Substitutions in a minibinder against a Cytophagales amidase

A tyrosine on one of the target's helices lies at the middle of this site, with a second helix alongside and an aromatic loop from near the N-terminus at one edge. The target is an N-acetylmuramoyl-L-alanine amidase from Cytophagales, and the binder is a 66-residue helical miniprotein. None of these binders was made or assayed, so every structure and binding effect is a prediction.

Target: MAICPFAYWMPVKTKQEQRRQGAEPLGLILHISNSRRNTLAGLLATFSPGGSNPFPSHFGVQTDGKLGQFIDTKYHDWAEEWSTKYISIECAASPGDSLTVQQLYTVATLYAWLYEEHSVTFDLANKPGDAGLGYHSMEKTGHTSCPGPNVIAQRPSILSIAQVMAFSQTTPSYW

Starting binder: SVEEFLRSRGFSEEEIEEIKEHFREYKKRIIERGGIDSEDIEEFFSSMSEELLRKLLKIITERPER

Here is the predicted structure of the unmutated complex.
């Protein structure tokens, strides 16, 4: 079972997710919600039947760093139309924003857990198929500006924090 | 390594061990709570000395040079 123990479990019921068969995810894809004001409940509503964006990510993070999970990580998501091989997170942010310090810290905490749970690596993913921390528009035929250049540039900071978190304990399985 | 990374960013050995302890306490707290909330993040930052916090926040919030 791959429900994150420090995420608020808020299951979306809009789709039958296909379980990943014998493969671990390649990494995490950053998305933004296009409004820094979104709450987790608001994100869930946008992902639900009749919502404005019924293509759910696995996770969501508010500007204050609160983390929710909408899909068990054993299933693929629907948020990046070009791949089913990643875990995904929807960050509450408006176009052009940088993620808040709280969001960076939370995403790093999540990434450290993904390292332990799914063996993701501390690399930058810059195109589909790369292992590591990627972003929605890394697909070159992309028709989206998500998550925007500031969030894309914050990926090294997220990975640095995540590495410190993952390797600060006396045992690798401390989660 | 985490130690090599933090040394390259100007942290002392004592600062590195302090950072590692704060991360361990943070992990324990969020697991026991069963969630990350703004209070967990605020508590992590408020538990550090001001000097250490300033150095760490520089790494977290660093922007590319203009």
């Amino acid at each position: 079972m791959a429900i994150c123990p420090f995420a608020y479990w808020m299951p979306v019921k809009t789709k039958q997710e296909q379980r990943r068969q014998g493969a671990e995810p390649l990494g995490l894809i950053l998305h933004i919600s296009n409004s820094r004001r979104n709450t987790l409940a608001g994100l869930l509503a946008t992902f639900s039947p009749g919502g404005s964006n019924p293509f759910p990510s696995h996770f969501g993070v508010q500007t204050d760093g609160k983390l929710g999970q909408f899909i068990d990580t054993k299933y693929h998501d629907w948020a990046e139309e070009w791949s089913t091989k990643y875990i995904s997170i929807e960050c509450a942010a408006s176009p052009g924003d940088s993620l808040t310090v709280q969001q960076l810290y939370t995403v790093a905490t999540l990434y450290a857990w993904l390292y332990e749970e799914h063996s993701v690596t501390f690399d930058l993913a810059n195109k589909p198929g790369d292992a590591g921390l990627g972003y929605h528009s890394m697909e070159k035929t992309g028709h989206t500006s998500c998550p925007g250049p500031n969030v894309i540039a914050q990926r090294p900071s997220i990975l640095s924090i995540a590495q410190v978190m993952a390797f600060s304990q006396t045992t690798p399985s401390y989660w | 390594s985490v130690e090599e990374f933090l040394r390259s960013r100007g942290f002392s050995e004592e600062e590195i061990e302090e950072i590692k302890e704060h991360f361990r306490e943070y992990k324990k707290r969020i697991i026991e709570r069963g969630g990350i909330d703004s209070e967990d993040i605020e508590e992590f930052f408020s538990s550090m000395s001001e000097e250490l916090l300033r150095k760490l926040l520089k790494i977290i919030t660093e922007r590319p040079e203009r």

In the starting model, binder residues F23, Y26, I41, F44 and I60 surrounded that tyrosine, Y105. Each round was built on and compared with the baseline, the best design up to that point.

Round 1, F45->L, left predicted binding about the same. The third-helix phenylalanine had touched target V101, whereas leucine touched Y105, which binder Y26 no longer did. Either hydrophobic side chain seemed to serve, and the baseline stayed.

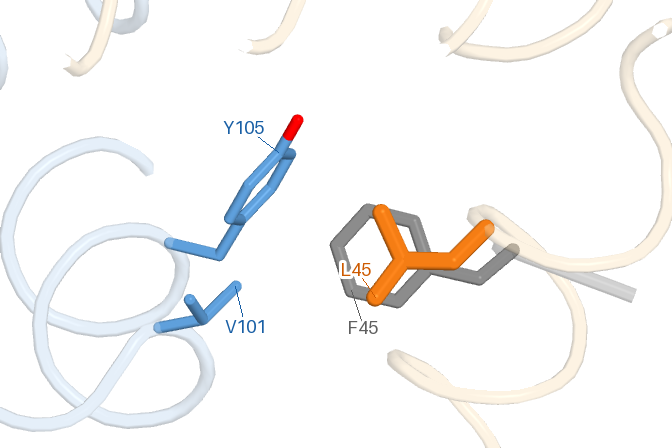
F45->L near target V101 and Y105, with the old side chain gray, the new one orange and target residues blue. Throughout, dashed lines are the polar contacts of just the one model drawn; the description keeps to bonds found in a majority of the models.

In round 2, K27->R/I60->L brought a predicted gain. The second-helix lysine had hydrogen-bonded to the backbone of target M165 and touched W175; arginine instead formed a salt bridge with E116 and lay against Q169. In the fourth helix, leucine kept isoleucine's contacts with target L104, Y105 and I161. The salt bridge is a plausible cause, though neither substitution was tried alone. Both entered the baseline.

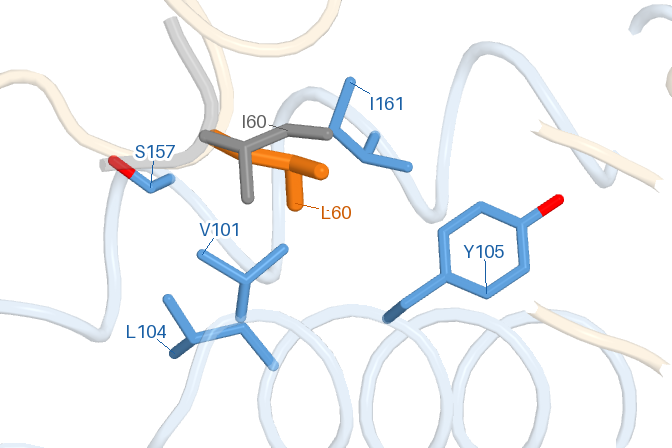
I60->L among target V101, L104, Y105, S157 and I161.

A large predicted loss followed I36->D/L60->T in round 3. Loop residue I36 had rested against target F6 and T109, with a backbone hydrogen bond to F6, but aspartate only grazed Y8. T60 lay by target A153, Q154 and S157 as the binder shifted. Putting polar groups in place of both hydrophobic anchors probably undid the fit.

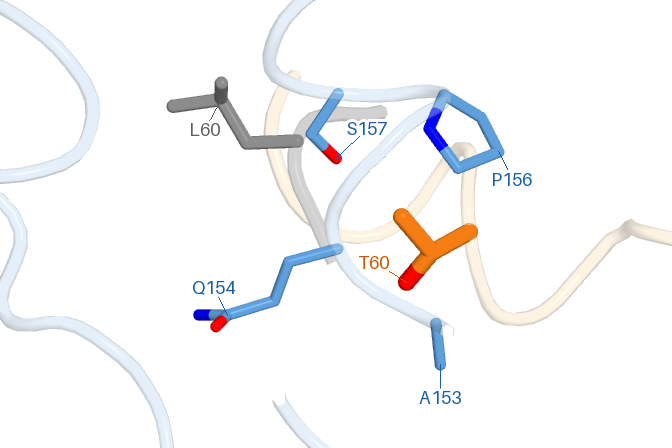
L60->T with target A153, Q154, P156 and S157, the old binder overlaid on the new pose.

Round 4 made R63->M, for a large predicted gain. In the binder's C-terminal loop, arginine's hydrogen bond to target N150 gave way to methionine lying against Q154. A flexible, uncharged chain may settle here at less cost in desolvation. M63 was carried forward.

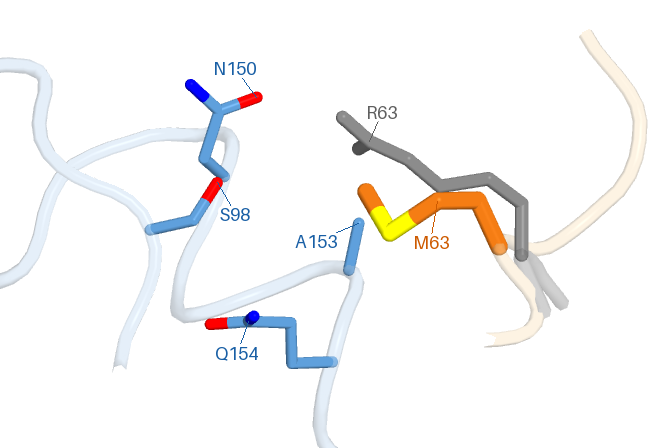
R63->M beside target S98, N150, A153 and Q154.

G35->A/K58->N gave a predicted gain in round 5. The loop glycine had only brushed target P5 and F6, while alanine's methyl group met Y8. Position 58 made no lasting target contact either way, although nearby L56 now reached target I161. Alanine offers the more direct explanation, without being isolated, and both substitutions were kept.

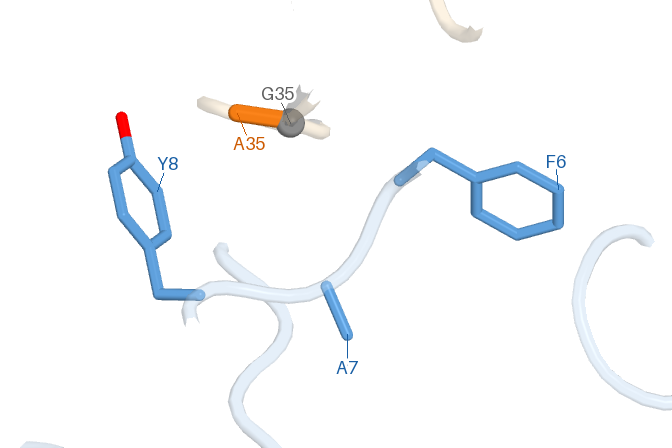
G35->A next to target F6, A7 and Y8.

With A35->D/L57->V, round 6 produced a large predicted loss. Aspartate still touched target Y8 and even hydrogen-bonded to it, but binder I36 lost its backbone hydrogen bonds to target F6 and L67, and binder D37 its bond to Y8. V57 gave up leucine's faint contact with target V101. A second carboxylate so near D37 may have distorted the loop.

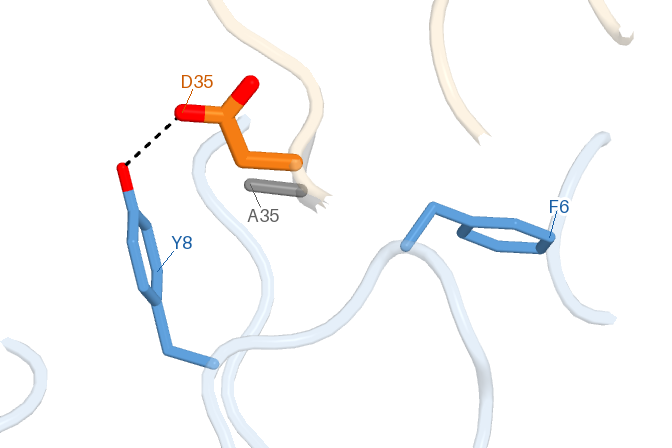
A35->D with target F6 and Y8.

Round 7, S1->G/I36->L, made no appreciable difference to the prediction. Neither residue at the binder's N-terminus engaged the target. L36 preserved the backbone bonds and the side-chain contacts with target F6, T106 and T109, dropping only the packing against L67. The baseline was unchanged.

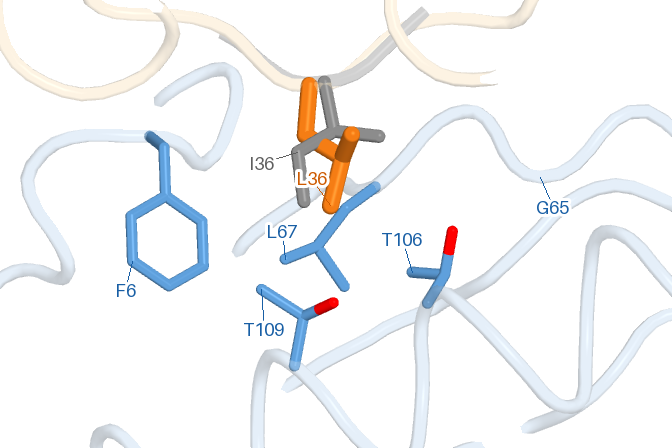
I36->L among target F6, G65, L67, T106 and T109.

D37->G/I41->V came out as a large predicted loss in round 8. Glycine removed an unfavorable approach to target D64, but also the hydrogen bond to Y8 and most contact with K66. In the third helix, the shorter valine retained target Q102 but no longer reached G65 or Y105. Either substitution could have been responsible.

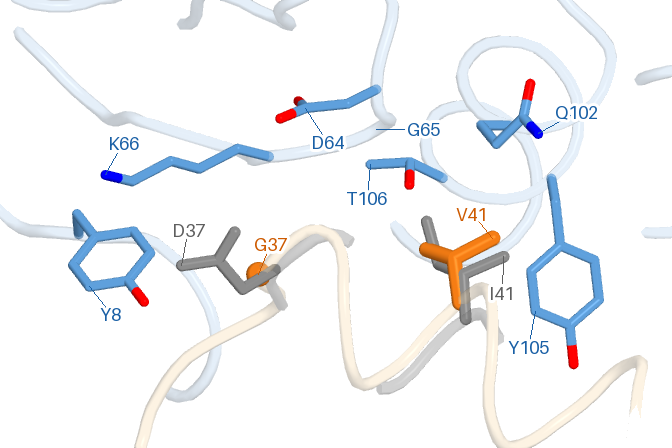
D37->G/I41->V with target Y8, D64, G65, K66, Q102, Y105 and T106.

Round 9 paired Y26->I/L60->Y, and the predicted loss was large. I26 touched target Y105 but not T109, which the tyrosine had also covered. Y60 left the L104, Y105 and I161 patch for P156 and L159, hydrogen-bonding to Q163 and the F122 backbone in a displaced pose. The ring may have been too bulky for leucine's place.

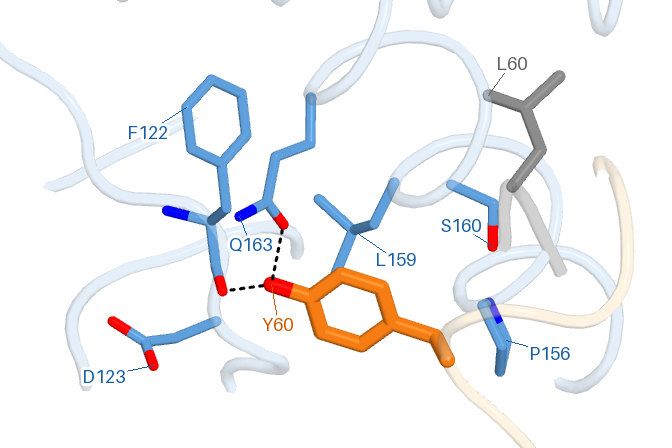
L60->Y with target F122, D123, P156, L159, S160 and Q163, the old binder overlaid on the new pose.

In round 10, M63->P alone caused a large predicted loss. Methionine's contact with target Q154 vanished, and proline found no stable partner. Together with round 4, this suggested that the position wants both reach and nonpolar character; a proline just before binder P64 may also have stiffened the tail.

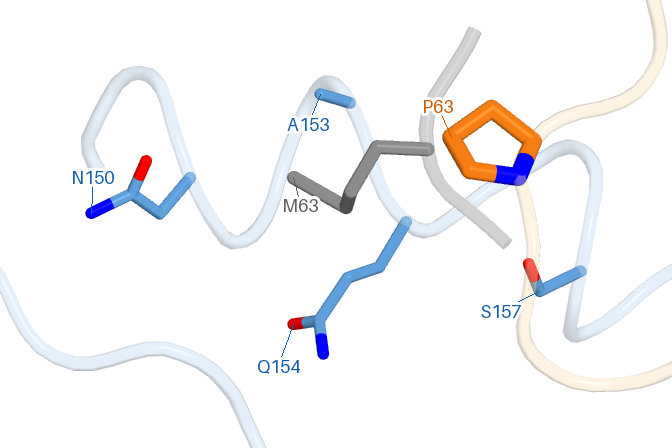
M63->P near target N150, A153, Q154 and S157.

R27->M/L56->V registered a predicted loss in round 11. Methionine lay against target T109 and Q169 but could not replace the salt bridge to E116, while valine in the fourth helix scarcely reached target I161. The result fit a useful charge pair, though the trimmed leucine may have contributed.

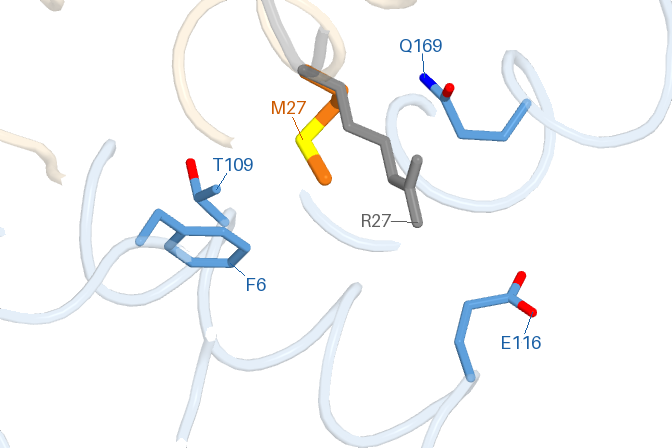
R27->M with target F6, T109, E116 and Q169.

Round 12 tried I30->V/A35->G and returned a predicted loss. Valine kept isoleucine's contact with target F6, whereas glycine merely skimmed the stretch from P5 to Y8. Binder L56 also lost target I161. This echoed round 5 in favoring a methyl group against Y8, again with a second substitution present.

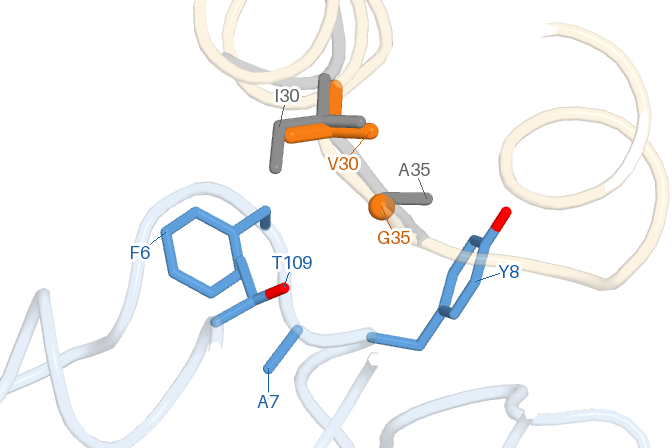
I30->V/A35->G beside target F6, A7, Y8 and T109.

For L6->R/G34->T in round 13, the predicted loss was large, and the binder could not be placed reliably. First-helix L6 had touched target V164, and G34 had passed lightly over P5, F6 and A7. A charge at a hydrophobic contact or a branched residue in the loop could be disruptive, but there were no dependable new contacts to judge by.

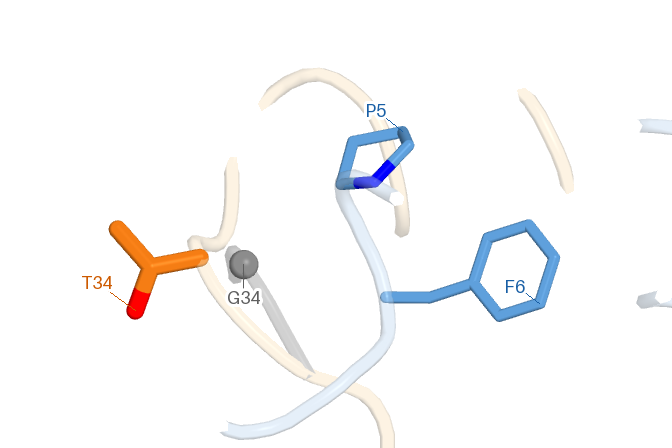
G34->T near target P5 and F6.

Round 14, F23->W/I36->T, led to a predicted loss. F23 had spanned target Y105, V164 and M165; the larger tryptophan touched only M165. Threonine kept the backbone bonds and added a hydrogen bond to the target F6 backbone, but gave up isoleucine's packing. Reduced hydrophobic contact at either position probably outweighed the new bond.

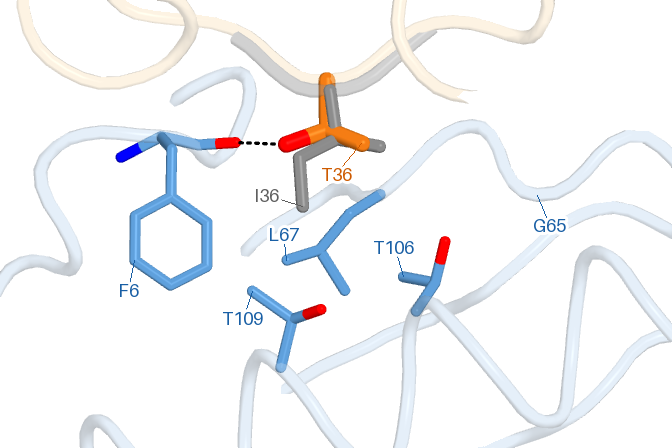
I36->T among target F6, G65, L67, T106 and T109.

I36->L by itself was neutral for predicted binding in round 15. As before, leucine held the backbone bonds and covered target F6, T106 and T109, so the two isomers appeared interchangeable. I36 remained in the baseline.

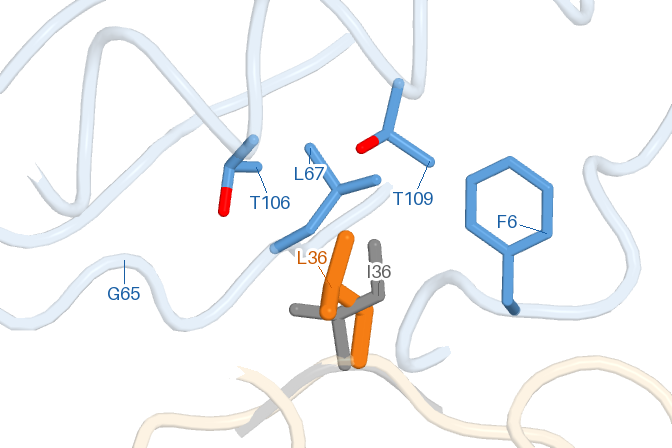
I36->L alone, with target F6, G65, L67, T106 and T109.

Round 16 combined A35->V/L60->A, at a large predicted loss. Valine touched target Y8 just as alanine had. A60, however, contacted only target S157, leaving L104, Y105 and I161 without their leucine. That vacancy seemed the likelier cause, although crowding by valine was not excluded.

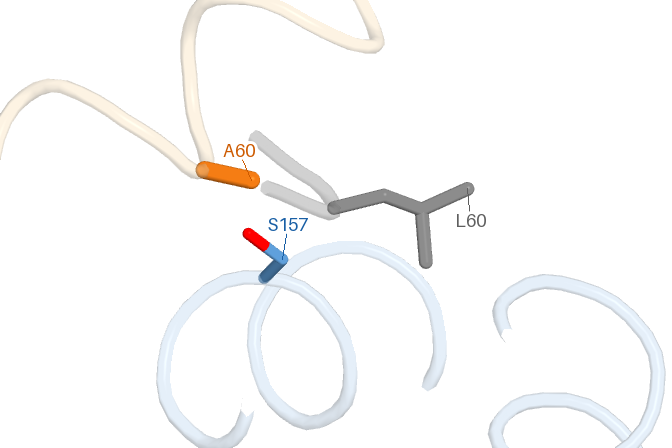
L60->A beside target S157.

K20->V, in round 17, also carried a large predicted loss. Both side chains touched target S168, so the local contact does not explain it. Elsewhere, binder L6 lost target V164 and binder Y26 moved from Y105 toward M165. Valine's poor helix propensity may have unsettled the second helix.

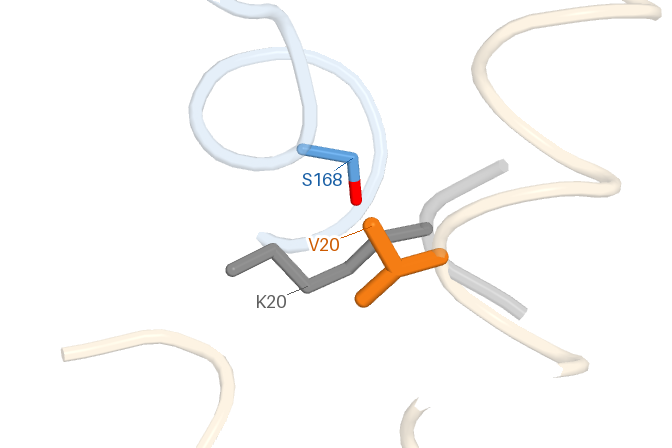
K20->V beside target S168.

The best design was the baseline reached in round 5, carrying K27->R/G35->A/K58->N/I60->L/R63->M. It showed a large predicted gain over the start, with a confidently modelled interface.

Final binder: SVEEFLRSRGFSEEEIEEIKEHFREYRKRIIERGAIDSEDIEEFFSSMSEELLRKLLNILTEMPER

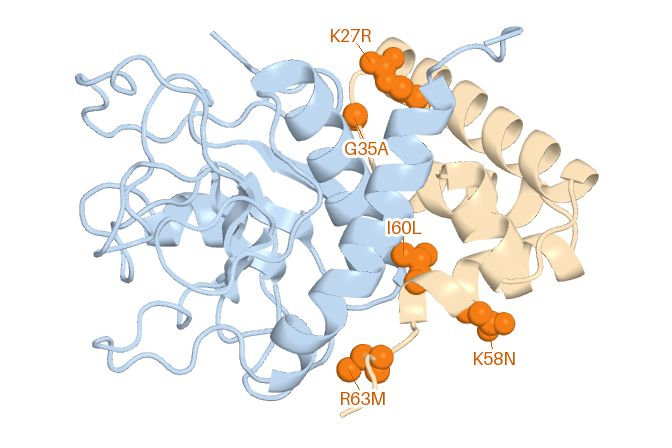
The final complex, with the target pale blue, the binder pale orange and side chains that differ from the start as orange spheres.

The predictions favor a well-fitted hydrophobic cover over target Y105 and the neighboring L104, I161, V164 and M165, supplied by binder L6, F23, Y26, I41 and a medium aliphatic residue at 60. Along the target's F6 to Y8 loop, they favor alanine at binder 35 and isoleucine or leucine at 36, whose backbone bonds to F6 and L67. At the edges, they favor arginine at 27 facing target E116, methionine at 63 against Q154, and lysine over valine at 20. Only the preferences at 20 and 63, and the tolerance of leucine at 36 and 45, rest on single substitutions. The models argue against shrinking or enlarging the central side chains, placing proline at 63, and trading hydrophobic contacts for polar ones, even when a new hydrogen bond forms.